What a binder needs against a SPOR domain with a histidine at the centre of its binding face

The residue to look at first is a histidine on a strand, in the middle of the surface this binder covers. Around it lie small polar residues, an exposed phenylalanine, and many lysines and arginines. The target is a SPOR domain-containing protein from Leptolyngbyaceae; SPOR domains are best known for binding peptidoglycan in bacterial cell walls. The binder is a small helical protein of 89 residues. All structures and effects here are computed, judged from modelled interfaces and not from any experiment.

Target sequence: MVSQASTMSQPDSPSVPFPVLNGKSVKNCHIILPNDPKPTSAVWYGNRFYGFVRAYADLGAAHRAAERLMARGNAVILTQVRRGLVLWVFEPDAQLARTSRR
Starting binder: MATIDEQIAFLSISAEFFEKYGDAEPSELGNNVIGTAIGAEEYLDLDDDDGFDYIEGTISAEAFKEYLRRLYRIVEKELDRLEALRAAQ

Backbone model:
């Protein structure tokens, strides 16, 4: 029997619930996901591939979507771009895409 | 910070994607088309944001496809420049 305990051991909760990064803090790339032969736009950050989920001009919508993914156990990042925010999700099974031209 | 080889590798995949999938209906490719356009825009630091306009419904799917054709030409021009630069080294 495991009791549900909520701890307030983090006295300095972040005022922004999601990491928001400058686009220059990530490296744009392409990845291949299982069961999808088409490349997926992604970023490399913190030794992880994060695959494109959606772009948002409405900043509140971006934060809500990031929160939903995090609540489901996903790791996500937001990147700041000219028009708004881009949401990316950690893809543990991604492989870097390769070009047939070289 | 990216090397010339890394830049060519990234943009080569973008160009191949636009060539192969750029005329497909965006609803059939889902986010792969939109994400690839935005990724190229960000990588090249372009002022264009037609991907956001399409997501918000302020341009048609046909206008977005025309934008993809233009983006493809921009990517290919940059690849030509980078390949010439690499060959000169």
């Amino acid at each position: 029997m495991v009791s549900q305990a909520s701890t307030m051991s983090q006295p300095d909760s972040p005022s922004v619930p999601f990491p928001v990064l400058n686009g220059k803090s990530v490296k744009n790339c392409h990845i291949i996901l299982p069961n999808d032969p088409k490349p997926t736009s992604a970023v490399w950050y913190g030794n992880r591939f994060y695959g494109f989920v959606r772009a948002y001009a409405d900043l509140g919508a971006a934060h809500r979507a990031a929160e939903r993914l995090m609540a489901r156990g996903n790791a996500v990042i937001l990147t700041q771009v000219r028009r708004g925010l881009v949401l990316w999700v950690f893809e543990p099974d991604a492989q870097l895409a390769r070009t047939s031209r070289r | 910070m990216a090397t010339i080889d890394e830049q060519i590798a990234f943009l080569s995949i973008s160009a191949e994607f636009f060539e192969k999938y750029g005329d497909a209906e965006p609803s059939e490719l889902g986010n792969n088309v939109i994400g690839t356009a935005i990724g190229a825009e960000e990588y090249l630091d372009l002022d264009d944001d037609d991907g956001f306009d399409y997501i918000e419904g302020t341009i048609s799917a046909e206008a977005f496809k025309e934008y993809l054709r233009r983006l493809y030409r921009i990517v290919e021009k940059e690849l030509d420049r980078l390949e010439a630069l690499r060959a000169a080294q």

The histidine is target His30. In the starting model, binder Phe10, Ile13 and Ser14 on helix 1 all meet it. Helix 2 runs past target Phe52, and acids at binder positions 49, 53 and 56 pair with target Arg83. Each round below tries a replacement on the reference, meaning the best design so far.

The first round is arginine 86 to glutamine, on helix 4. Arg86 has no steady contact with the target.

With arginine 86 to glutamine, the complex is predicted to form as readily as before, and the reference stays. Gln86 finds no steady contact either, which probably explains the lack of effect.

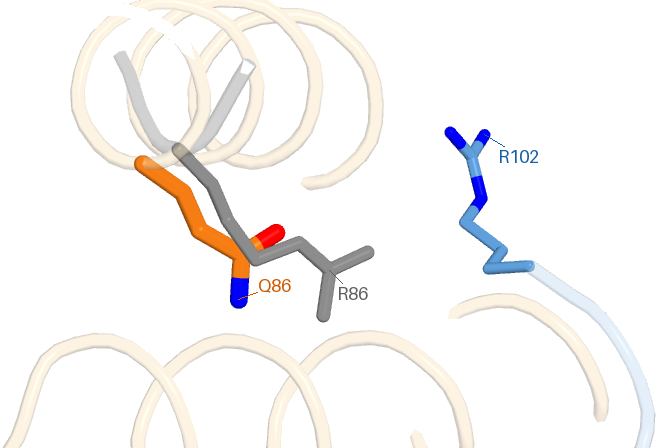
Arginine 86 to glutamine, with the old side chain in gray, the new one in orange and target Arg102 in blue. Each close-up shows one of several predicted models, with close polar atoms joined by dashes; the text counts only contacts that most of the models share.

Next comes phenylalanine 10 to tryptophan, on helix 1. Phe10 lies against target Asn28, Cys29 and His30, and its backbone hydrogen-bonds to His30.

Carrying tryptophan 10, the binder is predicted to bind worse than the reference, which is kept. Trp10 covers the same three residues and its side chain bonds to the backbone of Asn28, but the backbone bond to His30 is gone. Ser14 also loses its hydrogen bond to His30, and Ile34 its contact with target Phe52. The larger ring is perhaps too big for this spot.

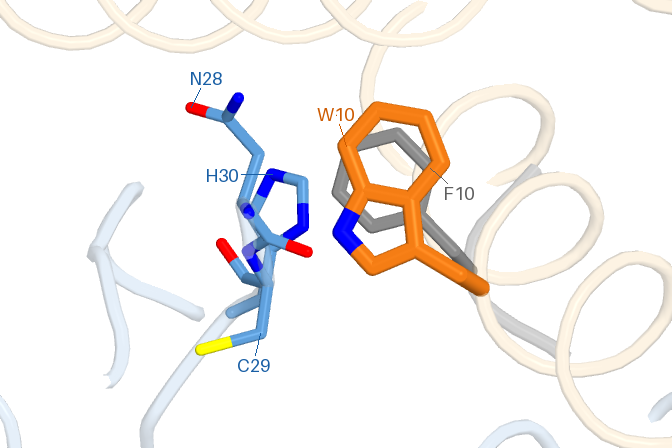
Phenylalanine 10 to tryptophan, beside target Asn28, Cys29 and His30.

This round is glycine 35 to tyrosine, on helix 2. Gly35 has no side chain to offer, but its backbone hydrogen-bonds to target Ser41.

Note on glycine 35 to tyrosine: predicted binding goes down, and the reference stands. Tyr35 keeps the backbone bond and adds contact with target Phe52. On helix 1, however, Phe10 and Ser14 lose their hydrogen bonds to His30, and Ile13 leaves Arg98. A likely reason is that a bulky side chain crowds a place where glycine fits closely.

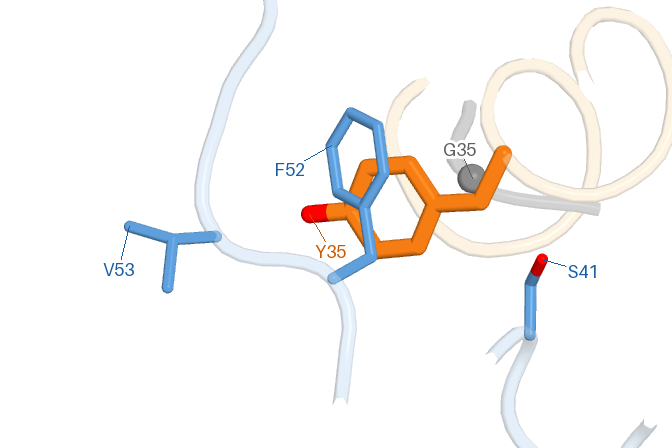
Glycine 35 to tyrosine, with target Ser41, Phe52 and Val53.

One turn of thought further along helix 2 is threonine 36 to leucine. Thr36 has only light contact with target His30, Pro39 and Ser41.

Should leucine 36 be adopted, the target is expected to be held more tightly, so this design becomes the new reference. Leu36 sits firmly against His30, Thr40 and Ser41, and Glu76 gains a salt bridge with Arg101. The hydrogen bonds from Phe10 and Ser14 to His30 disappear. The larger nonpolar side chain probably gains more in burial than those bonds were worth.

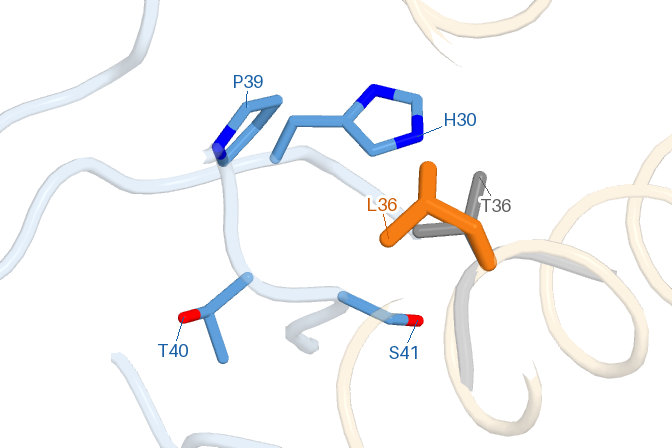
Threonine 36 to leucine, near target His30, Pro39, Thr40 and Ser41.

Three replacements now arrive together: isoleucine 13 to threonine, glycine 22 to alanine and asparagine 31 to serine. Ile13 covers target His30, Pro39, Ala97, Arg98 and Thr99. Gly22 touches nothing steadily. Asn31 rests on target Phe52, and its side chain bonds to the backbone of Val53.

If all three were made, binding would probably be untouched, and the reference remains. Thr13 reaches only His30 and Pro39, Ala22 touches nothing, and Ser31 keeps its bond but not its contact with Phe52. Ala9 gains Thr99, while Tyr21 and Asn32 both leave Lys38. The contacts shrink overall and do not explain the level result, nor can the three effects be separated.

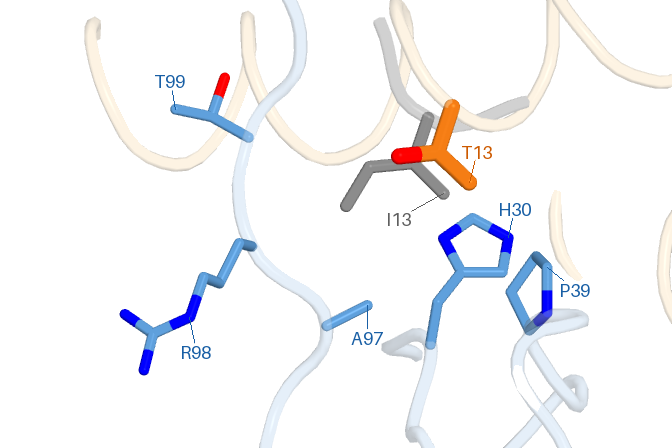
Isoleucine 13 to threonine, facing target His30, Pro39, Ala97, Arg98 and Thr99.

Threonine 58 to glutamate follows, in a loop. Thr58 has no steady contact with the target.

Predicted binding strength for the glutamate 58 variant seems level with the reference, which is retained. Glu58 forms a salt bridge with target Arg83, but Glu56 loses its own to the same arginine. One acid appears simply to take over from another.

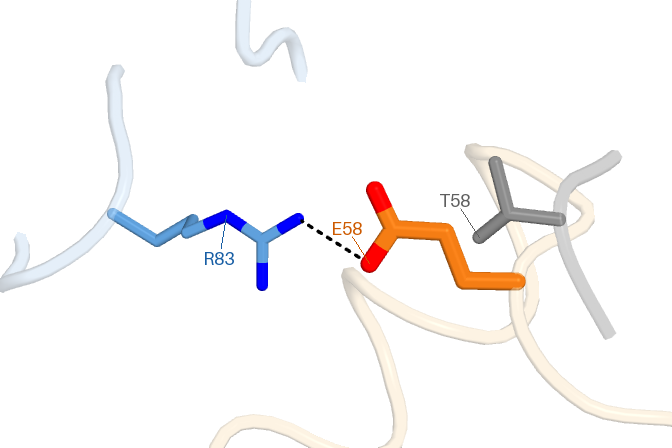
Threonine 58 to glutamate, close to target Arg83.

Glutamate 56 to phenylalanine is tried next, on helix 3. Glu56 lies against target Ala57 and makes a salt bridge with Arg83.

With phenylalanine 56 in place, the complex is predicted to form as readily as before; the reference does not change. Phe56 gives up the salt bridge and settles against target Tyr56 and Ala57. A likely reading is that aromatic contact makes up for the lost charge pair.

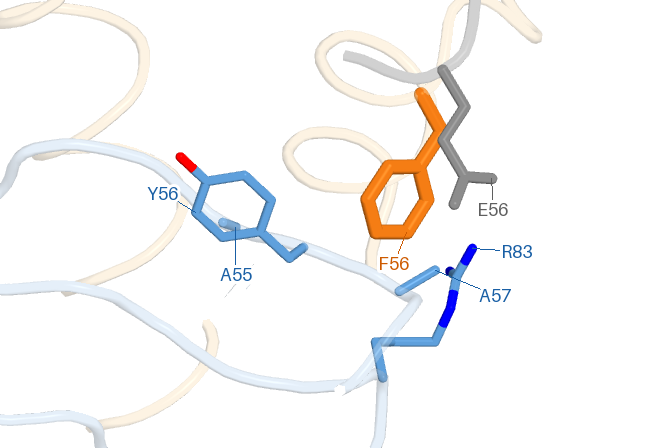
Glutamate 56 to phenylalanine, beside target Ala55, Tyr56, Ala57 and Arg83.

The next round again combines three replacements: leucine 36 to threonine, aspartate 49 to glycine and glutamate 56 to phenylalanine. Leu36 covers target His30, Thr40 and Ser41. Asp49 and Glu56 each form a salt bridge with Arg83, and Glu56 also meets Ala57.

Carrying this trio, the binder is predicted to bind better than the reference, and all three changes are carried forward. Thr36 now hydrogen-bonds to His30, Gly49 has only a slight contact with Arg83, and Phe56 meets target Tyr56 and Ala57. Ala2 reaches Lys27, Phe17 reaches His30 and Asn32 reaches Thr40. Phenylalanine 56 alone was neutral on the previous reference, so the gain may come from another change or from the combination; this round cannot tell which.

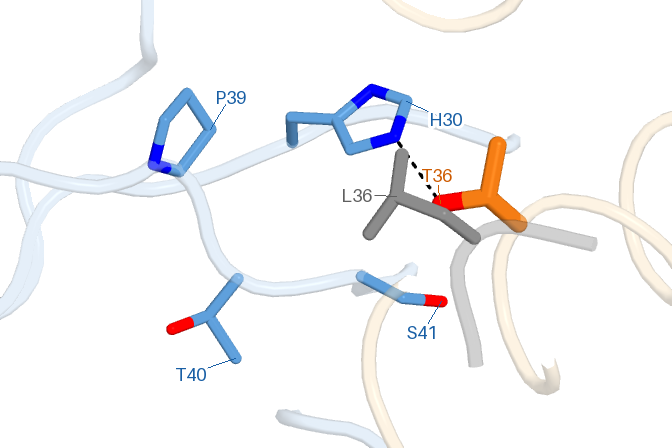
Leucine 36 to threonine, with target His30, Pro39, Thr40 and Ser41.

Aspartate 47 to tyrosine is a loop replacement. Asp47 lies against target Arg82.

Note on aspartate 47 to tyrosine: predicted binding goes down, and the reference is unchanged. Tyr47 still lies against Arg82, and Ser14 regains a hydrogen bond to His30. But Ala2 leaves Lys27, Phe17 leaves His30 and Asn32 leaves Thr40. Losing a negative charge beside an arginine is a plausible cause.

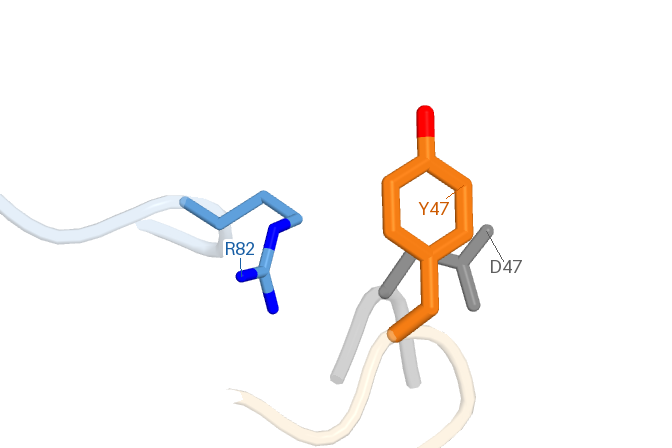
Aspartate 47 to tyrosine, against target Arg82.

Position 13 returns with isoleucine 13 to asparagine. Ile13 still covers target His30, Pro39, Ala97, Arg98 and Thr99.

Should asparagine 13 be adopted, the target is expected to be held far more weakly, so the reference stays. Asn13 keeps only His30 and Thr99. Phe17 loses His30, and Asn32 loses its bond to the backbone of Ser41. The probable reason is that a polar amide suits this largely nonpolar contact badly; threonine, which keeps a methyl group, was level when tried in company.

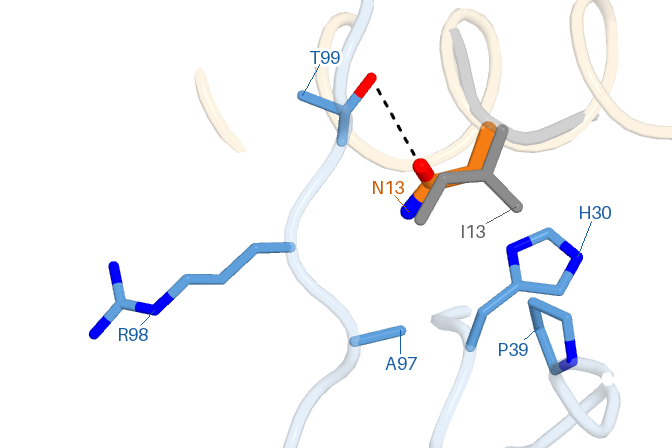
Isoleucine 13 to asparagine, facing target His30, Pro39, Ala97, Arg98 and Thr99.

Isoleucine 8 to methionine is also on helix 1. Ile8 lies against target Arg102.

If this replacement were made, binding would probably be untouched, and the reference holds. Met8 keeps the contact with Arg102, and Asp80 adds a salt bridge to the same arginine. The two side chains are both nonpolar and similar in size, which fits the result.

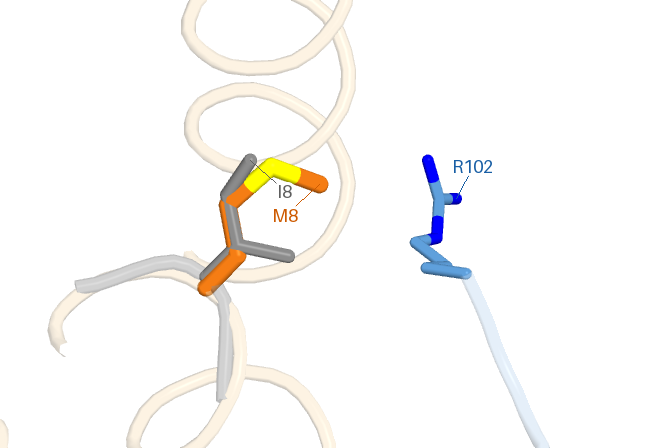
Isoleucine 8 to methionine, next to target Arg102.

Another trio follows: isoleucine 34 to alanine, threonine 36 to leucine and isoleucine 55 to leucine. Ile34 has a faint contact with target Phe52, Thr36 hydrogen-bonds to His30, and Ile55 rests on Ala55.

Predicted binding strength for this variant seems level with the reference, which is kept. Ala34 touches nothing steadily, Leu36 meets only Ser41, and Leu55 makes light contact with Phe52, Arg54 and Ala55. Ala2 and Phe17 lose Lys27 and His30. Leucine 36 helped on the starting design, but here its effect cannot be separated from its companions'.

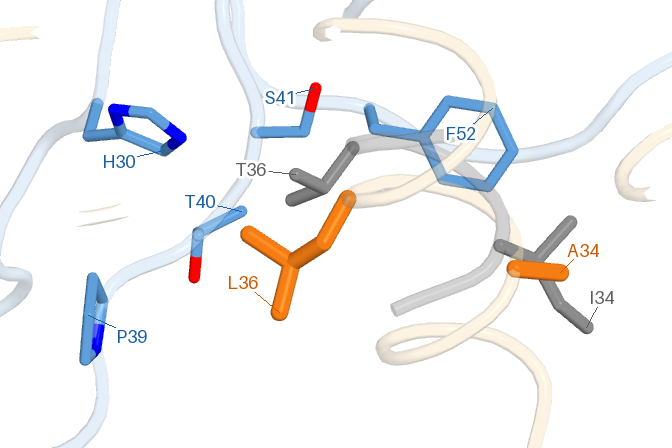
Threonine 36 to leucine and isoleucine 34 to alanine, near target His30, Pro39, Thr40, Ser41 and Phe52.

Three more replacements come as a set: isoleucine 8 to glutamate, isoleucine 13 to tyrosine and glutamate 76 to glutamine. Ile8 lies against target Arg102, Ile13 covers its usual five residues, and Glu76 forms a salt bridge with Arg102.

With this set, the complex is predicted to form far less readily, and the reference remains. Tyr13 keeps all five contacts and its side chain bonds to the backbone of Arg98. Glu8 and Gln76 touch nothing steadily, and Glu83 loses its salt bridge with Arg102. The weakened hold on Arg102 is a likely contributor, though the share of each change is unknown.

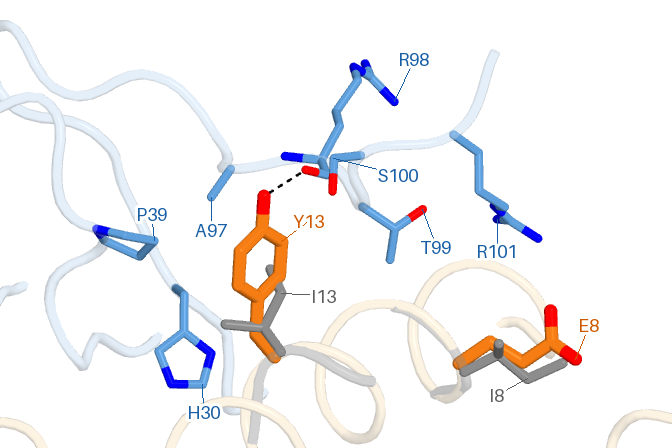
Isoleucine 13 to tyrosine and isoleucine 8 to glutamate, around target His30, Pro39, Ala97, Arg98, Thr99, Ser100 and Arg101.

Tyrosine 21 to glutamate sits near the end of helix 1. Tyr21 has slight contact with target Lys38.

Carrying glutamate 21, the binder is predicted to bind worse than the reference, which is retained. Glu21 does form a salt bridge with Lys38. Elsewhere, binder Ile38 leaves Phe52, and Glu42 loses Gly23 and its side-chain bond to the backbone of Lys24. Those losses may outweigh the new charge pair.

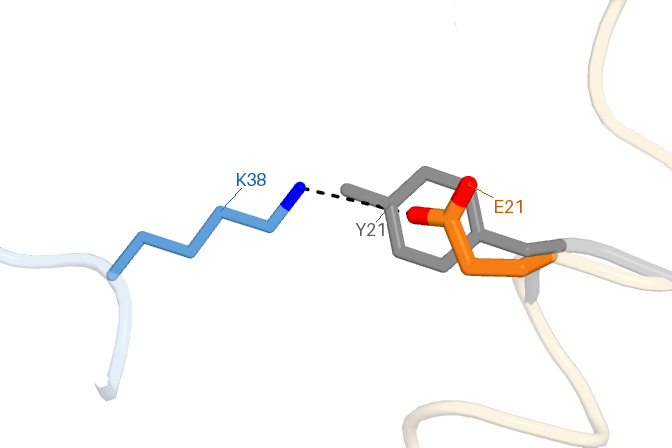
Tyrosine 21 to glutamate, beside target Lys38.

This round joins serine 12 to aspartate, asparagine 32 to aspartate and glutamate 42 to methionine. Ser12 lies against target Arg102. Asn32 touches Thr40, and its side chain bonds to the backbones of Pro39 and Ser41. Glu42 meets Gly23, Lys24 and Val81, with hydrogen bonds and a salt bridge to Lys24.

Note on this trio: predicted binding stays put, and so does the reference. Asp12 hydrogen-bonds to Thr99, Asp32 forms a salt bridge with Lys38, and Met42 covers Gly23, Thr79, Val81 and Trp88. New charge and nonpolar contacts perhaps offset the lost ones, but no single change can be judged.

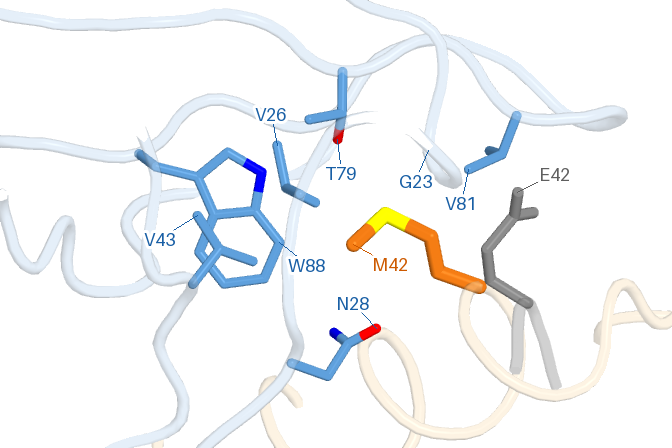
Glutamate 42 to methionine, among target residues including Gly23, Thr79, Val81 and Trp88.

Asparagine 31 to aspartate is on helix 2. Asn31 rests on target Phe52, and its side chain bonds to the backbone of Val53.

Should aspartate 31 be adopted, the target is expected to be held equally tightly; the reference stays. Asp31 keeps Phe52 but loses the bond to Val53, and Glu83 loses its salt bridge with Arg102. The side chains are nearly the same size, which may be why the contact with Phe52 survives, but the lost bonds leave the level result partly unexplained.

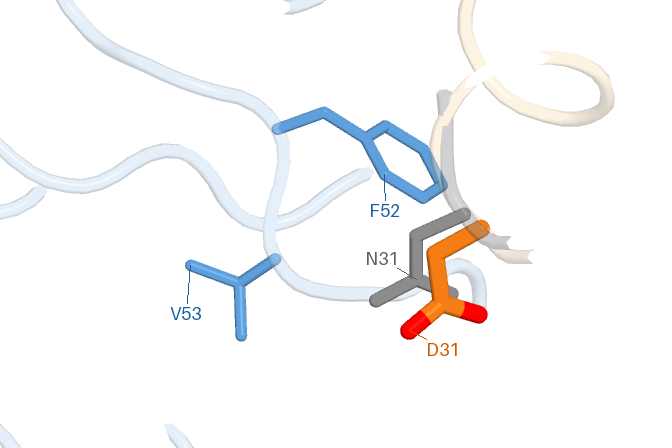
Asparagine 31 to aspartate, with target Phe52 and Val53.

Serine 14 to methionine returns to helix 1. Ser14 has a slight contact with target His30.

If methionine 14 were made, binding would probably be badly compromised, and the reference stands. Met14 lies squarely against His30, while Phe17 loses that histidine, Ala2 loses Lys27 and Asn32 loses Thr40. The longer side chain probably crowds out its neighbours.

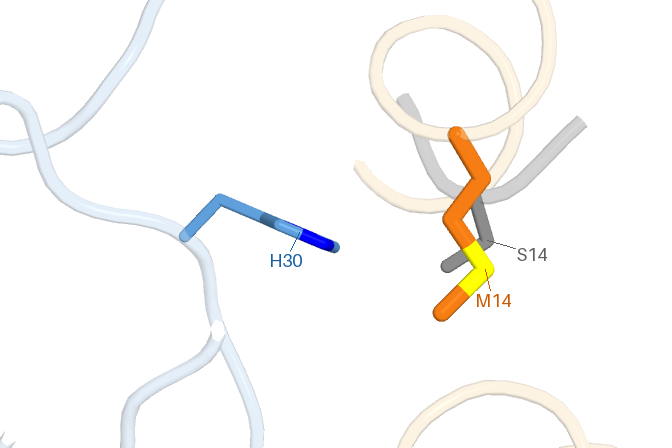
Serine 14 to methionine, at target His30.

Leucine 79 to alanine is on helix 4. Leu79 lies against target Arg102.

Predicted binding strength for the alanine 79 variant seems level with the reference, which is kept. Ala79 has no steady contact. Arg102 has other partners on the binder, so this one may add little.

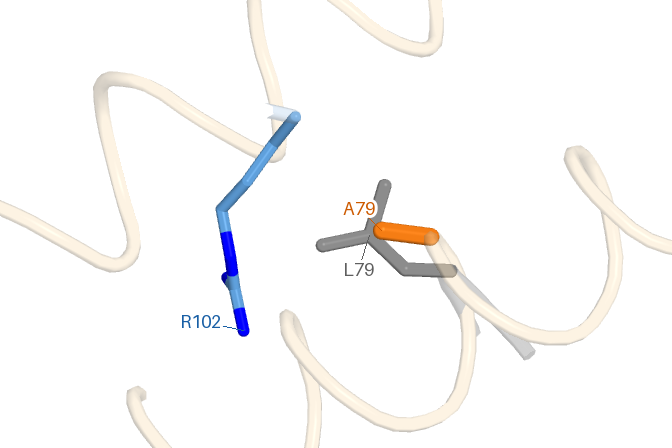
Leucine 79 to alanine, near target Arg102.

Aspartate 47 to asparagine revisits the loop. Asp47 lies against target Arg82.

With asparagine 47, the complex is predicted to form less readily, and the reference is unchanged. Asn47 makes only light contact with Arg82 and Arg83. Phe17 loses His30, and Asn32 loses Thr40 and its bond to the backbone of Ser41. Asparagine is almost the size of aspartate but uncharged, so the missing charge is the likeliest reason, in line with tyrosine 47.

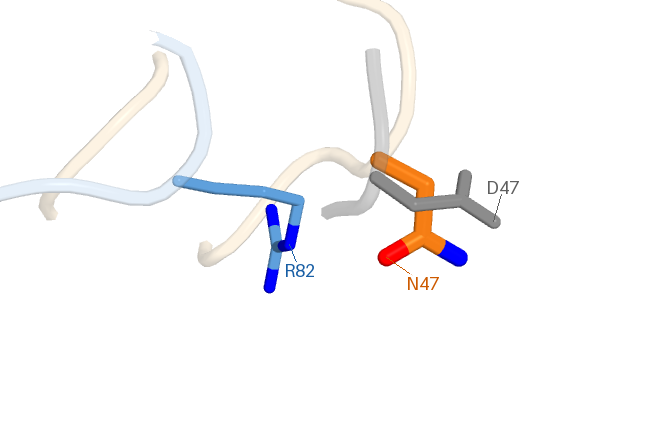
Aspartate 47 to asparagine, beside target Arg82.

The best design overall is therefore the one that brought in glycine 49 and phenylalanine 56 and restored threonine 36. Those first two changes are all that separate it from the starting binder, and it is predicted to bind far better.

Final binder: MATIDEQIAFLSISAEFFEKYGDAEPSELGNNVIGTAIGAEEYLDLDDGDGFDYIFGTISAEAFKEYLRRLYRIVEKELDRLEALRAAQ

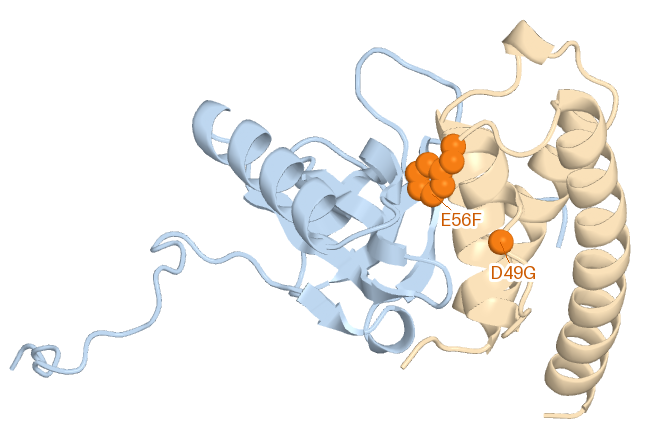
The whole final complex, with the target in pale blue, the binder in pale orange and the side chains that differ from the start as orange spheres.

What does this target want from a binder? The predictions favor a compact helix 1 facing His30. Phenylalanine suits position 10 better than tryptophan. Position 13 favors isoleucine: asparagine is much worse, and tyrosine fails in a set whose other changes may share the blame. Position 14 should stay small, since methionine is strongly disfavored. Tyrosine 21 is preferred to glutamate, even though glutamate pairs with Lys38.

On helix 2, keep glycine at 35, where tyrosine costs binding. Position 36 accepts threonine or leucine depending on the rest of the design. Asparagine 31 can become aspartate without predicted loss.

Around the arginines, charge needs to be placed with care. Aspartate 47, by Arg82, is worth keeping, as both uncharged replacements do worse. Near Arg83 the acids are less strictly needed: phenylalanine 56 is neutral alone and part of the best design, and glycine 49 is too, though its own effect was never isolated. Arg102 is met by nonpolar side chains and acids together. Methionine 8 and alanine 79 are both tolerated there, but stripping several of these contacts at once is a risk.

The broad caution is that a new contact is not a gain in itself. Tyrosine 35, glutamate 21 and methionine 14 each add one, and each is predicted to weaken the complex.